The surface that this 71-residue minibinder covered on bacterial DSBA oxidoreductase was a set of loops and flanking helices, offering both hydrophobic side chains and exposed backbone. All structures and binding effects described here were computed, not measured.

Target sequence: MITTATGELSLPVSDRDHIRGPKNAPVTLVEYSDYECPYCGRAHFIVKELQQLTGDLMRFVYRHFPLTSVHPHAEQAAEAAEAAGAQGKFWEMHNHLLEHQQALDRKHLIEYAANLGLDVPRFSHELAEHAHVARIREDLLSGIQSGVNGTPTFFINGVRHDGSYDLRSLLAAIQNAAES

Starting binder: EKFGFKYNSPGFVADLALEYFVKGGFTREEFKKVLKVVKKKSPEIRKEIFKKFKAENPEDYKIFLEIYKEV

Here is the predicted structure of the unmutated complex.
């Protein structure tokens, strides 16, 4: 029997999400991702190129999917992104984490916060108290419910992209979704 | 070469979610939502999930089964 299980996003994009790009873009690209995953690090540069090529056609949404069983710093890095986001610097920290994936221990995360001009005592306190873990685990749960089975996983206008994640494949899928 | 970290076993997601549940990250109700996803898998896939879970998480298998029966 062929299952009809959909690869559709179970948690709609909303104001709770970290969104970059035009609010009214016809295409929403959602990524479930892990800051310590090397494939997510490579995807980061593909997404940056997609943003340049698509301009106003696309907005980008990042959701946490930390693979804590295999990536010991993944949840802590996600906490750092959220703590930076609480001070208005989510995307700056996000970019830095993906570009320095070999240096995600607590000492480096605090150093990154200082370099971004954050309130370091607040940042450090939020990491120590795990202030943002509930939010990160909400993203994880939504990914599980949406059928995420690896990182990175992309959804284009709520539909899981099951093809290759290379630039050509993602760009074609985004352009096709824009025409719909 | 295809991008991405892929789960080789359908049980990996359940293991990850149980880890969060036992560490207090998921509530019992949130873990039930994961188990509803497991319940939608084919019988063959569910059998593999339970087998892997029992083998890799023997201490938590009883709790897993108790919660699974609730969904």
């Amino acid at each position: 029997m062929i299952t009809t299980a959909t690869g559709e996003l179970s948690l709609p994009v909303s104001d709770r999400d970290h969104i970059r790009g035009p609010k009214n873009a016809p295409v929403t690209l959602v990524e479930y991702s892990d800051y310590e995953c090397p494939y997510c690090g490579r995807a980061h540069f593909i997404v940056k190129e997609l943003q340049q090529l698509t301009g106003d056609l696309m907005r980008f949404v990042y959701r946490h999917f930390p693979l804590t069983s295999v990536h010991p710093h993944a949840e802590q890095a996600a906490e750092a992104a959220e703590a930076a986001g609480a001070q208005g610097k989510f995307w700056e920290m996000h970019n830095h984490l993906l570009e320095h994936q070999q240096a995600l221990d607590r000492k480096h995360l605090i150093e990154y916060a200082a370099n971004l001009g954050l309130d370091v005592p607040r940042f450090s306190h939020e990491l120590a108290e795990h202030a943002h873990v509930a939010r990160i685990r909400e993203d994880l749960l939504s990914g599980i419910q949406s059928g995420v089975n690896g990182t990175p996983t992309f959804f284009i206008n709520g539909v899981r992209h099951d093809g290759s994640y290379d630039l050509r494949s993602l760009l074609a899928a985004i352009q096709n979704a824009a025409e719909s | 070469e295809k991008f991405g970290f892929k789960y080789n076993s359908p049980g990996f997601v359940a293991d990850l979610a149980l880890e969060y549940f036992v560490k207090g990250g998921f509530t019992r109700e949130e873990f039930k939502k994961v188990l509803k996803v497991v319940k939608k898998k084919s019988p063959e896939i569910r059998k593999e999930i339970f087998k892997k879970f029992k083998a890799e998480n023997p201490e938590d298998y009883k709790i897993f089964l108790e919660i699974y029966k609730e969904v």

The binder's N-terminal loop laid F3, F5 and Y7 across target residues including Y39, I46 and L67. Its first helix ran past target L67, L140 and I144, and its second met target L141 and Q145. This design served as the current lead.

K to G at position 33, in the second helix, decreased predicted affinity. The lysine had rested against target L141 and Q145, and the candidate could not be placed reliably. Glycine removed that side chain and may also have loosened the helix.

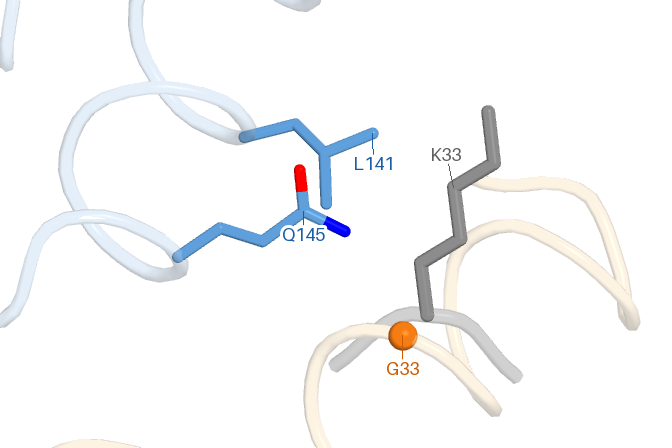
K to G at position 33, with the old side chain in gray, the new residue in orange and target L141 and Q145 in blue. Dashes in these pictures mark polar contacts in a single prediction; the text counts only contacts that most of the models share.

G to F at position 4, F to L at position 5, V to M at position 13 and E to Y at position 30 together lowered predicted affinity. Binder F5 had lain against target Y39, L67 and V70, with G4 close to the surface, while binder V13 and E30 had met target I144 and L141 respectively. No dependable complex emerged, and no single change could be blamed.

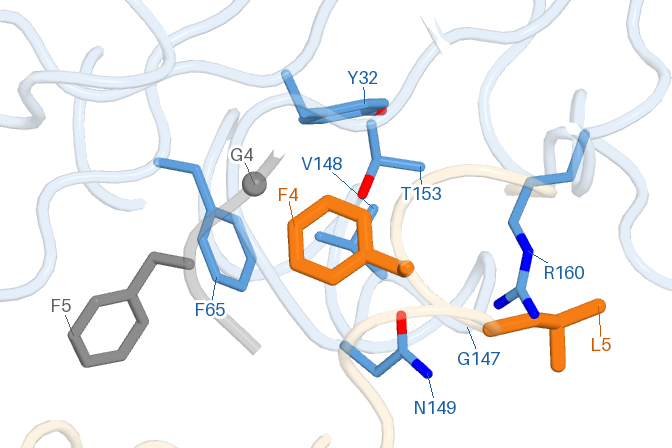
F to L at position 5 and G to F at position 4, overlaid on the earlier pose near target F65, V148 and N149.

With K to E at position 6 and V to A at position 37, predicted affinity fell. The binder's loop lysine had only grazed target N149 and G150, while its helical valine had leaned on target Q145. Reversed charge or reduced packing could have been responsible, but the new contacts were uncertain.

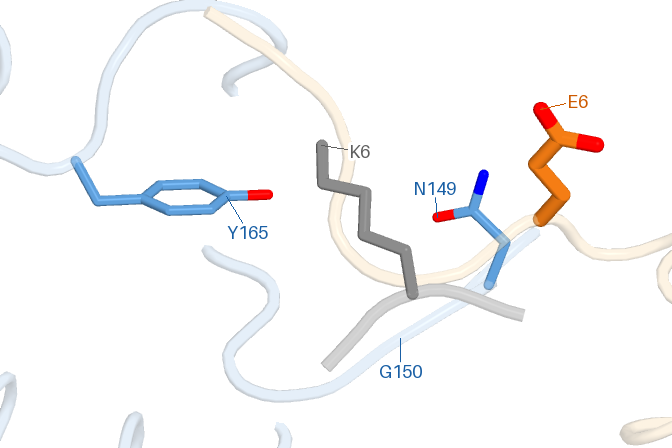
K to E at position 6, overlaid on the earlier pose near target N149, G150 and Y165.

K to V at position 2 left predicted affinity about the same and was not kept. The lysine had only brushed target Y39 and D162, suggesting little to lose, although the candidate's placement was unsure.

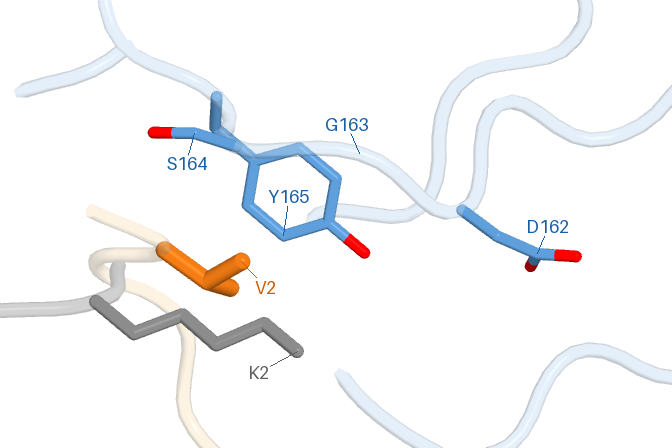
K to V at position 2, near target D162 through Y165.

A candidate combining K to S at position 6, V to E at position 37 and I to A at position 49 had lower predicted affinity and no clear binding mode. Glutamate put a charge where valine had met target Q145. Binder I49, in the third helix, had made no lasting target contact, so shrinking it might have affected the fold instead.

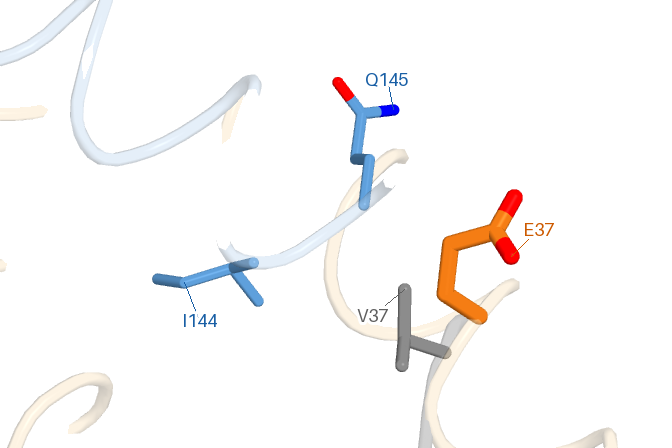
V to E at position 37, overlaid on the earlier pose near target I144 and Q145.

L to N at position 16, in the first helix, greatly increased predicted affinity. Leucine had simply rested on target L140. Asparagine sat against target L67 and S69, hydrogen bonding to the backbone of T68 and S69 and to the S69 side chain. Its amide, both donor and acceptor, appeared well matched to this exposed loop. The binder also shifted: its F5 lost target L67, V70 and a backbone bond to T151, while its Y7 gained target Y39 and H71 and its V13 gained target F65. This candidate became the current lead.

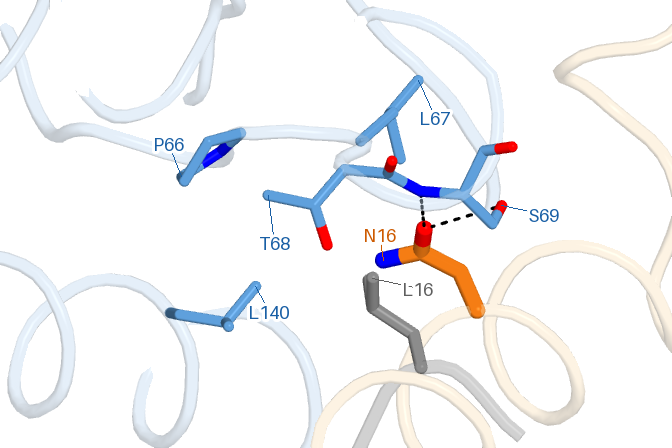
L to N at position 16, near target P66 through S69 and L140.

V to L at position 13, E to N at position 19 and V to H at position 37 sharply decreased predicted affinity. Binder V13 had fitted against target F65 and N149, E19 against target S69, and V37 against target I144 and Q145. Larger replacements for the valines may have crowded these sites, though there was no trustworthy structure to show it.

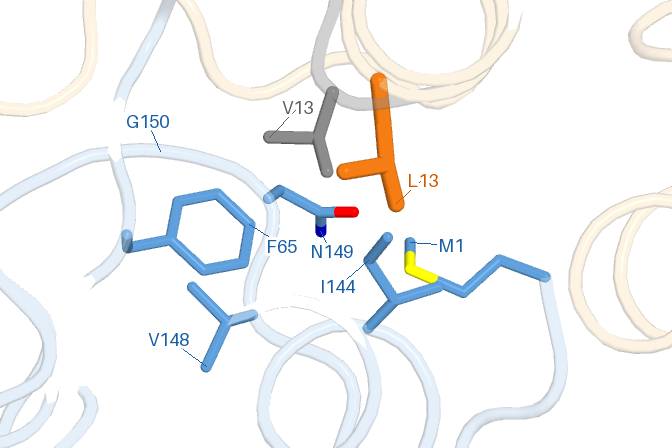
V to L at position 13, near target F65, I144 and N149.

Y to F at position 20 caused a large drop in predicted affinity. This first-helix tyrosine had lain on target R137 and L140 and hydrogen bonded to target E75. Without its hydroxyl the binder's placement became doubtful, suggesting that the bond mattered in this setting.

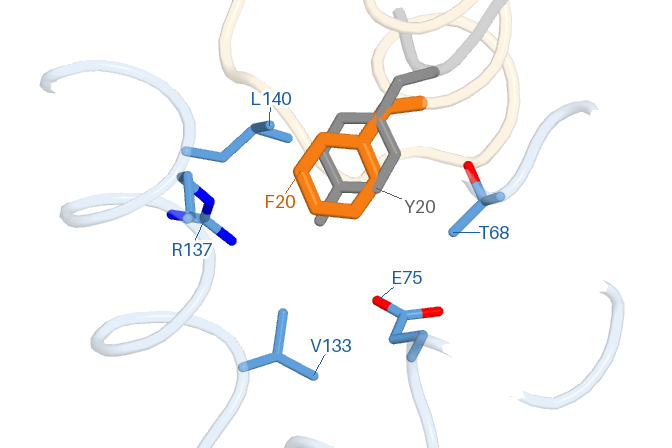
Y to F at position 20, near target E75, R137 and L140.

After K to E at position 2, F to W at position 12, N to F at position 16 and V to E at position 37, predicted affinity fell steeply, and no convincing complex formed. Binder F12 had nestled against target L67 and V70, where tryptophan may have been too bulky. Phenylalanine also lacked the amide through which binder N16 had held the target loop.

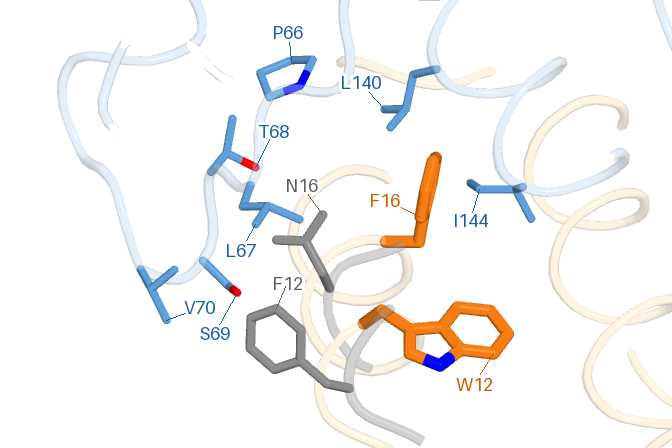
N to F at position 16 and F to W at position 12, overlaid on the earlier pose near target P66 through V70.

Y to I at position 7, A to L at position 14 and K to G at position 33 increased predicted affinity, and all were carried forward. The contacts did not explain the gain. Binder Y7 had engaged target C37, Y39, L67, V70 and H71, whereas isoleucine only skimmed target N149 and G150. Binder L14 just reached target I144, and G33 hardly touched target L141 and Q145. That glycine, unfavorable alone in the starting design, was at least tolerated here.

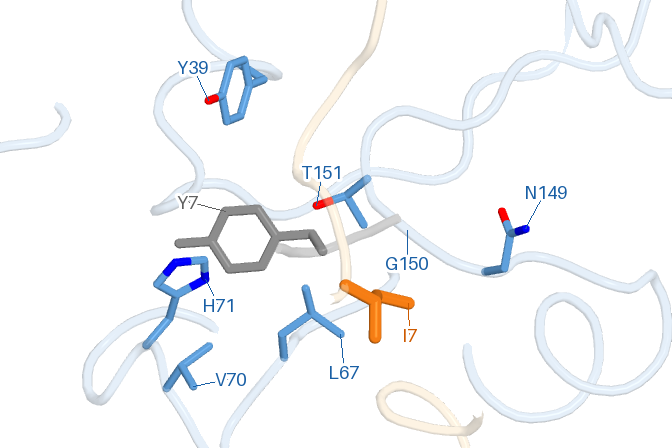
Y to I at position 7, near target Y39, H71, N149 and G150.

N to M at position 16, Y to N at position 20, F to D at position 26 and E to F at position 30 gave a much lower predicted affinity, with no settled placement. The replaced side chains had supplied, in order, hydrogen bonds to target T68 and S69, a hydrogen bond to E75, packing against L140 and a salt bridge to R137. Losing any of them could have contributed.

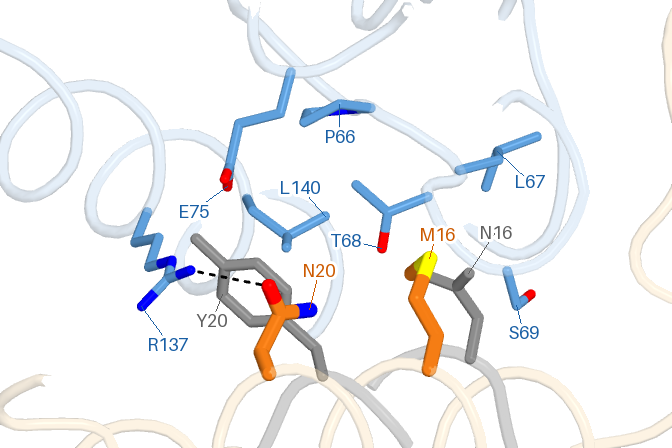
N to M at position 16 and Y to N at position 20, near target T68, S69, E75 and R137.

Combining K to V at position 2, I to Y at position 7, N to L at position 16 and G to E at position 33 greatly decreased predicted affinity. Of the replaced residues, only N16 had made substantial target contact. Loss of its hydrogen bonds was a plausible cause, but the change was not isolated and the new interface remained unclear.

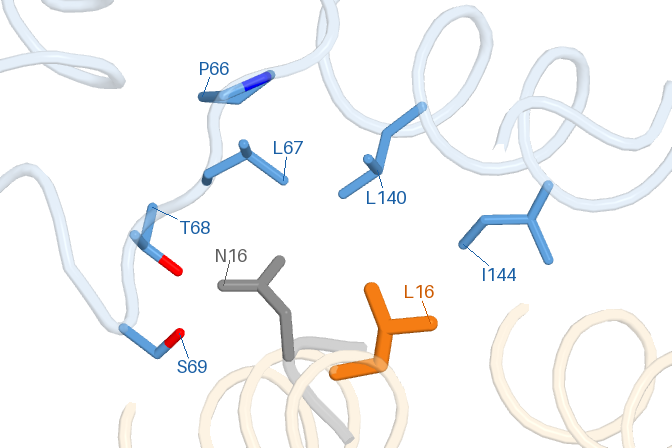
N to L at position 16, overlaid on the earlier pose near target P66 through S69.

With K to V at position 2, N to G at position 8, Y to F at position 20 and G to T at position 24, predicted affinity rose, and this candidate became the current lead. Binder F20 gave up the hydrogen bond to target E75 but extended its packing to target P66, V133 and I136. Binder T24 met target V133 and made a backbone hydrogen bond to target R137, where glycine had made no steady contact. Binder V2 and G8 touched little or nothing. Because the same phenylalanine alone had been very unfavorable, it seemed to depend on its surroundings, perhaps on the threonine one helical turn away.

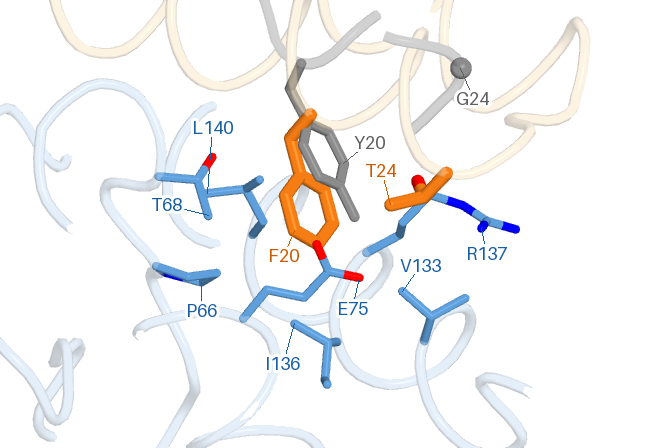
Y to F at position 20 and G to T at position 24, near target P66, V133, I136 and R137.

T to K at position 27 and E to R at position 56 raised predicted affinity and were kept. Neither original residue had touched the target steadily. Binder K27, in a loop, now grazed target R137, while R56 in the third helix stayed clear, so their own contacts offered little explanation. Elsewhere, binder F5, K6 and I7 gained target Y39, T151 and C37 respectively, and binder V37 lost target Q145.

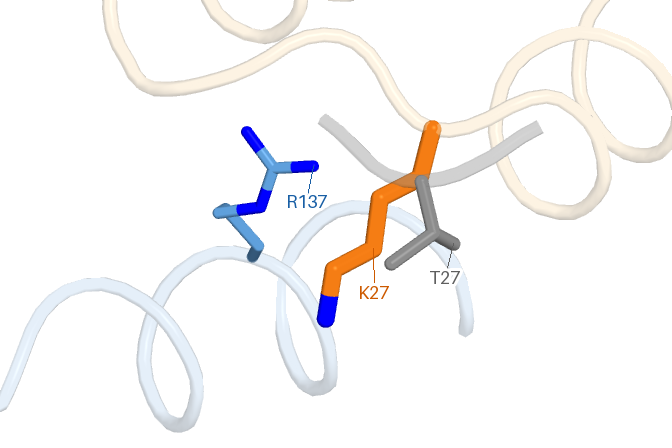
T to K at position 27, near target R137.

E to T at position 30 and K to Y at position 40, both in the second helix, decreased predicted affinity considerably and left the binding mode unresolved. Binder E30 had lain against target L141 and formed a salt bridge with target R137, which a short, neutral threonine could not reproduce. Binder K40 had no consistent target contact, making the lost bridge the likelier, though unproven, cause.

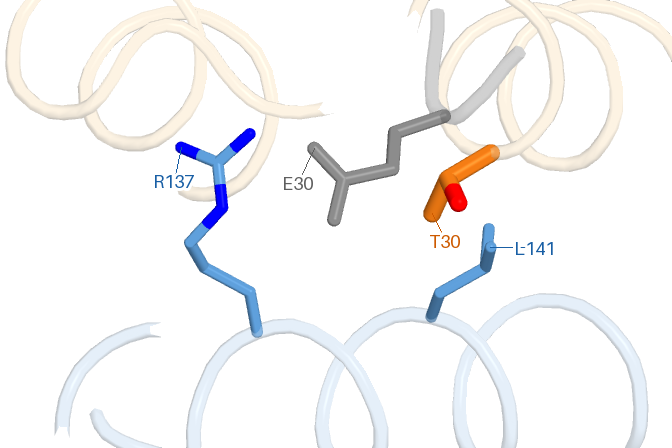
E to T at position 30, overlaid on the earlier pose near target R137 and L141.

The best design overall was the lead that had acquired K27 and R56, with a confidently modelled interface and far higher predicted affinity than the start.

Final binder: EVFGFKIGSPGFVLDNALEFFVKTGFKREEFKGVLKVVKKKSPEIRKEIFKKFKARNPEDYKIFLEIYKEV

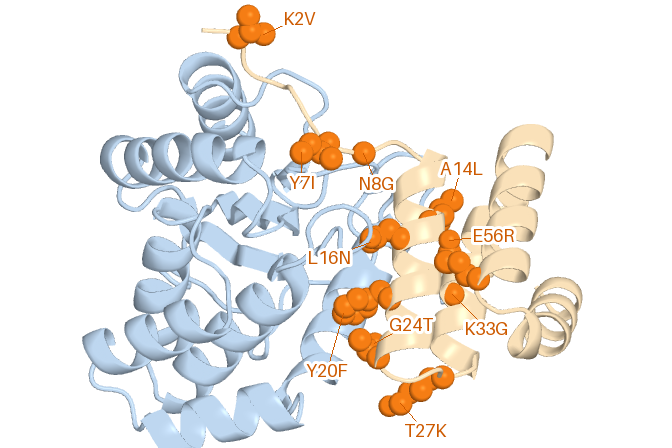
The final complex, with the target in pale blue, the binder in pale orange and side chains that differ from the start as orange spheres.

The predictions favored, most clearly, a small polar amide at binder position 16 to hydrogen bond with the target loop around T68 and S69. Around it they favored hydrophobic side chains: binder I7 and F12 near target L67, binder V13, L14 and V37 on target I144, and binder F20 and F21 on target L140. In the best model, target R137 was held by binder T24 and an acidic E30, while the binder's N-terminal loop paired its backbone with target N149 and T151.

The predictions disfavored removing the hydroxyl at binder position 20 or the side chain at position 33 as lone changes. On the weaker evidence of combined changes, they also argued against hydrophobic residues at position 16, larger ones at positions 12 and 13, replacing the valine at position 37, and giving up the negative charge at position 30.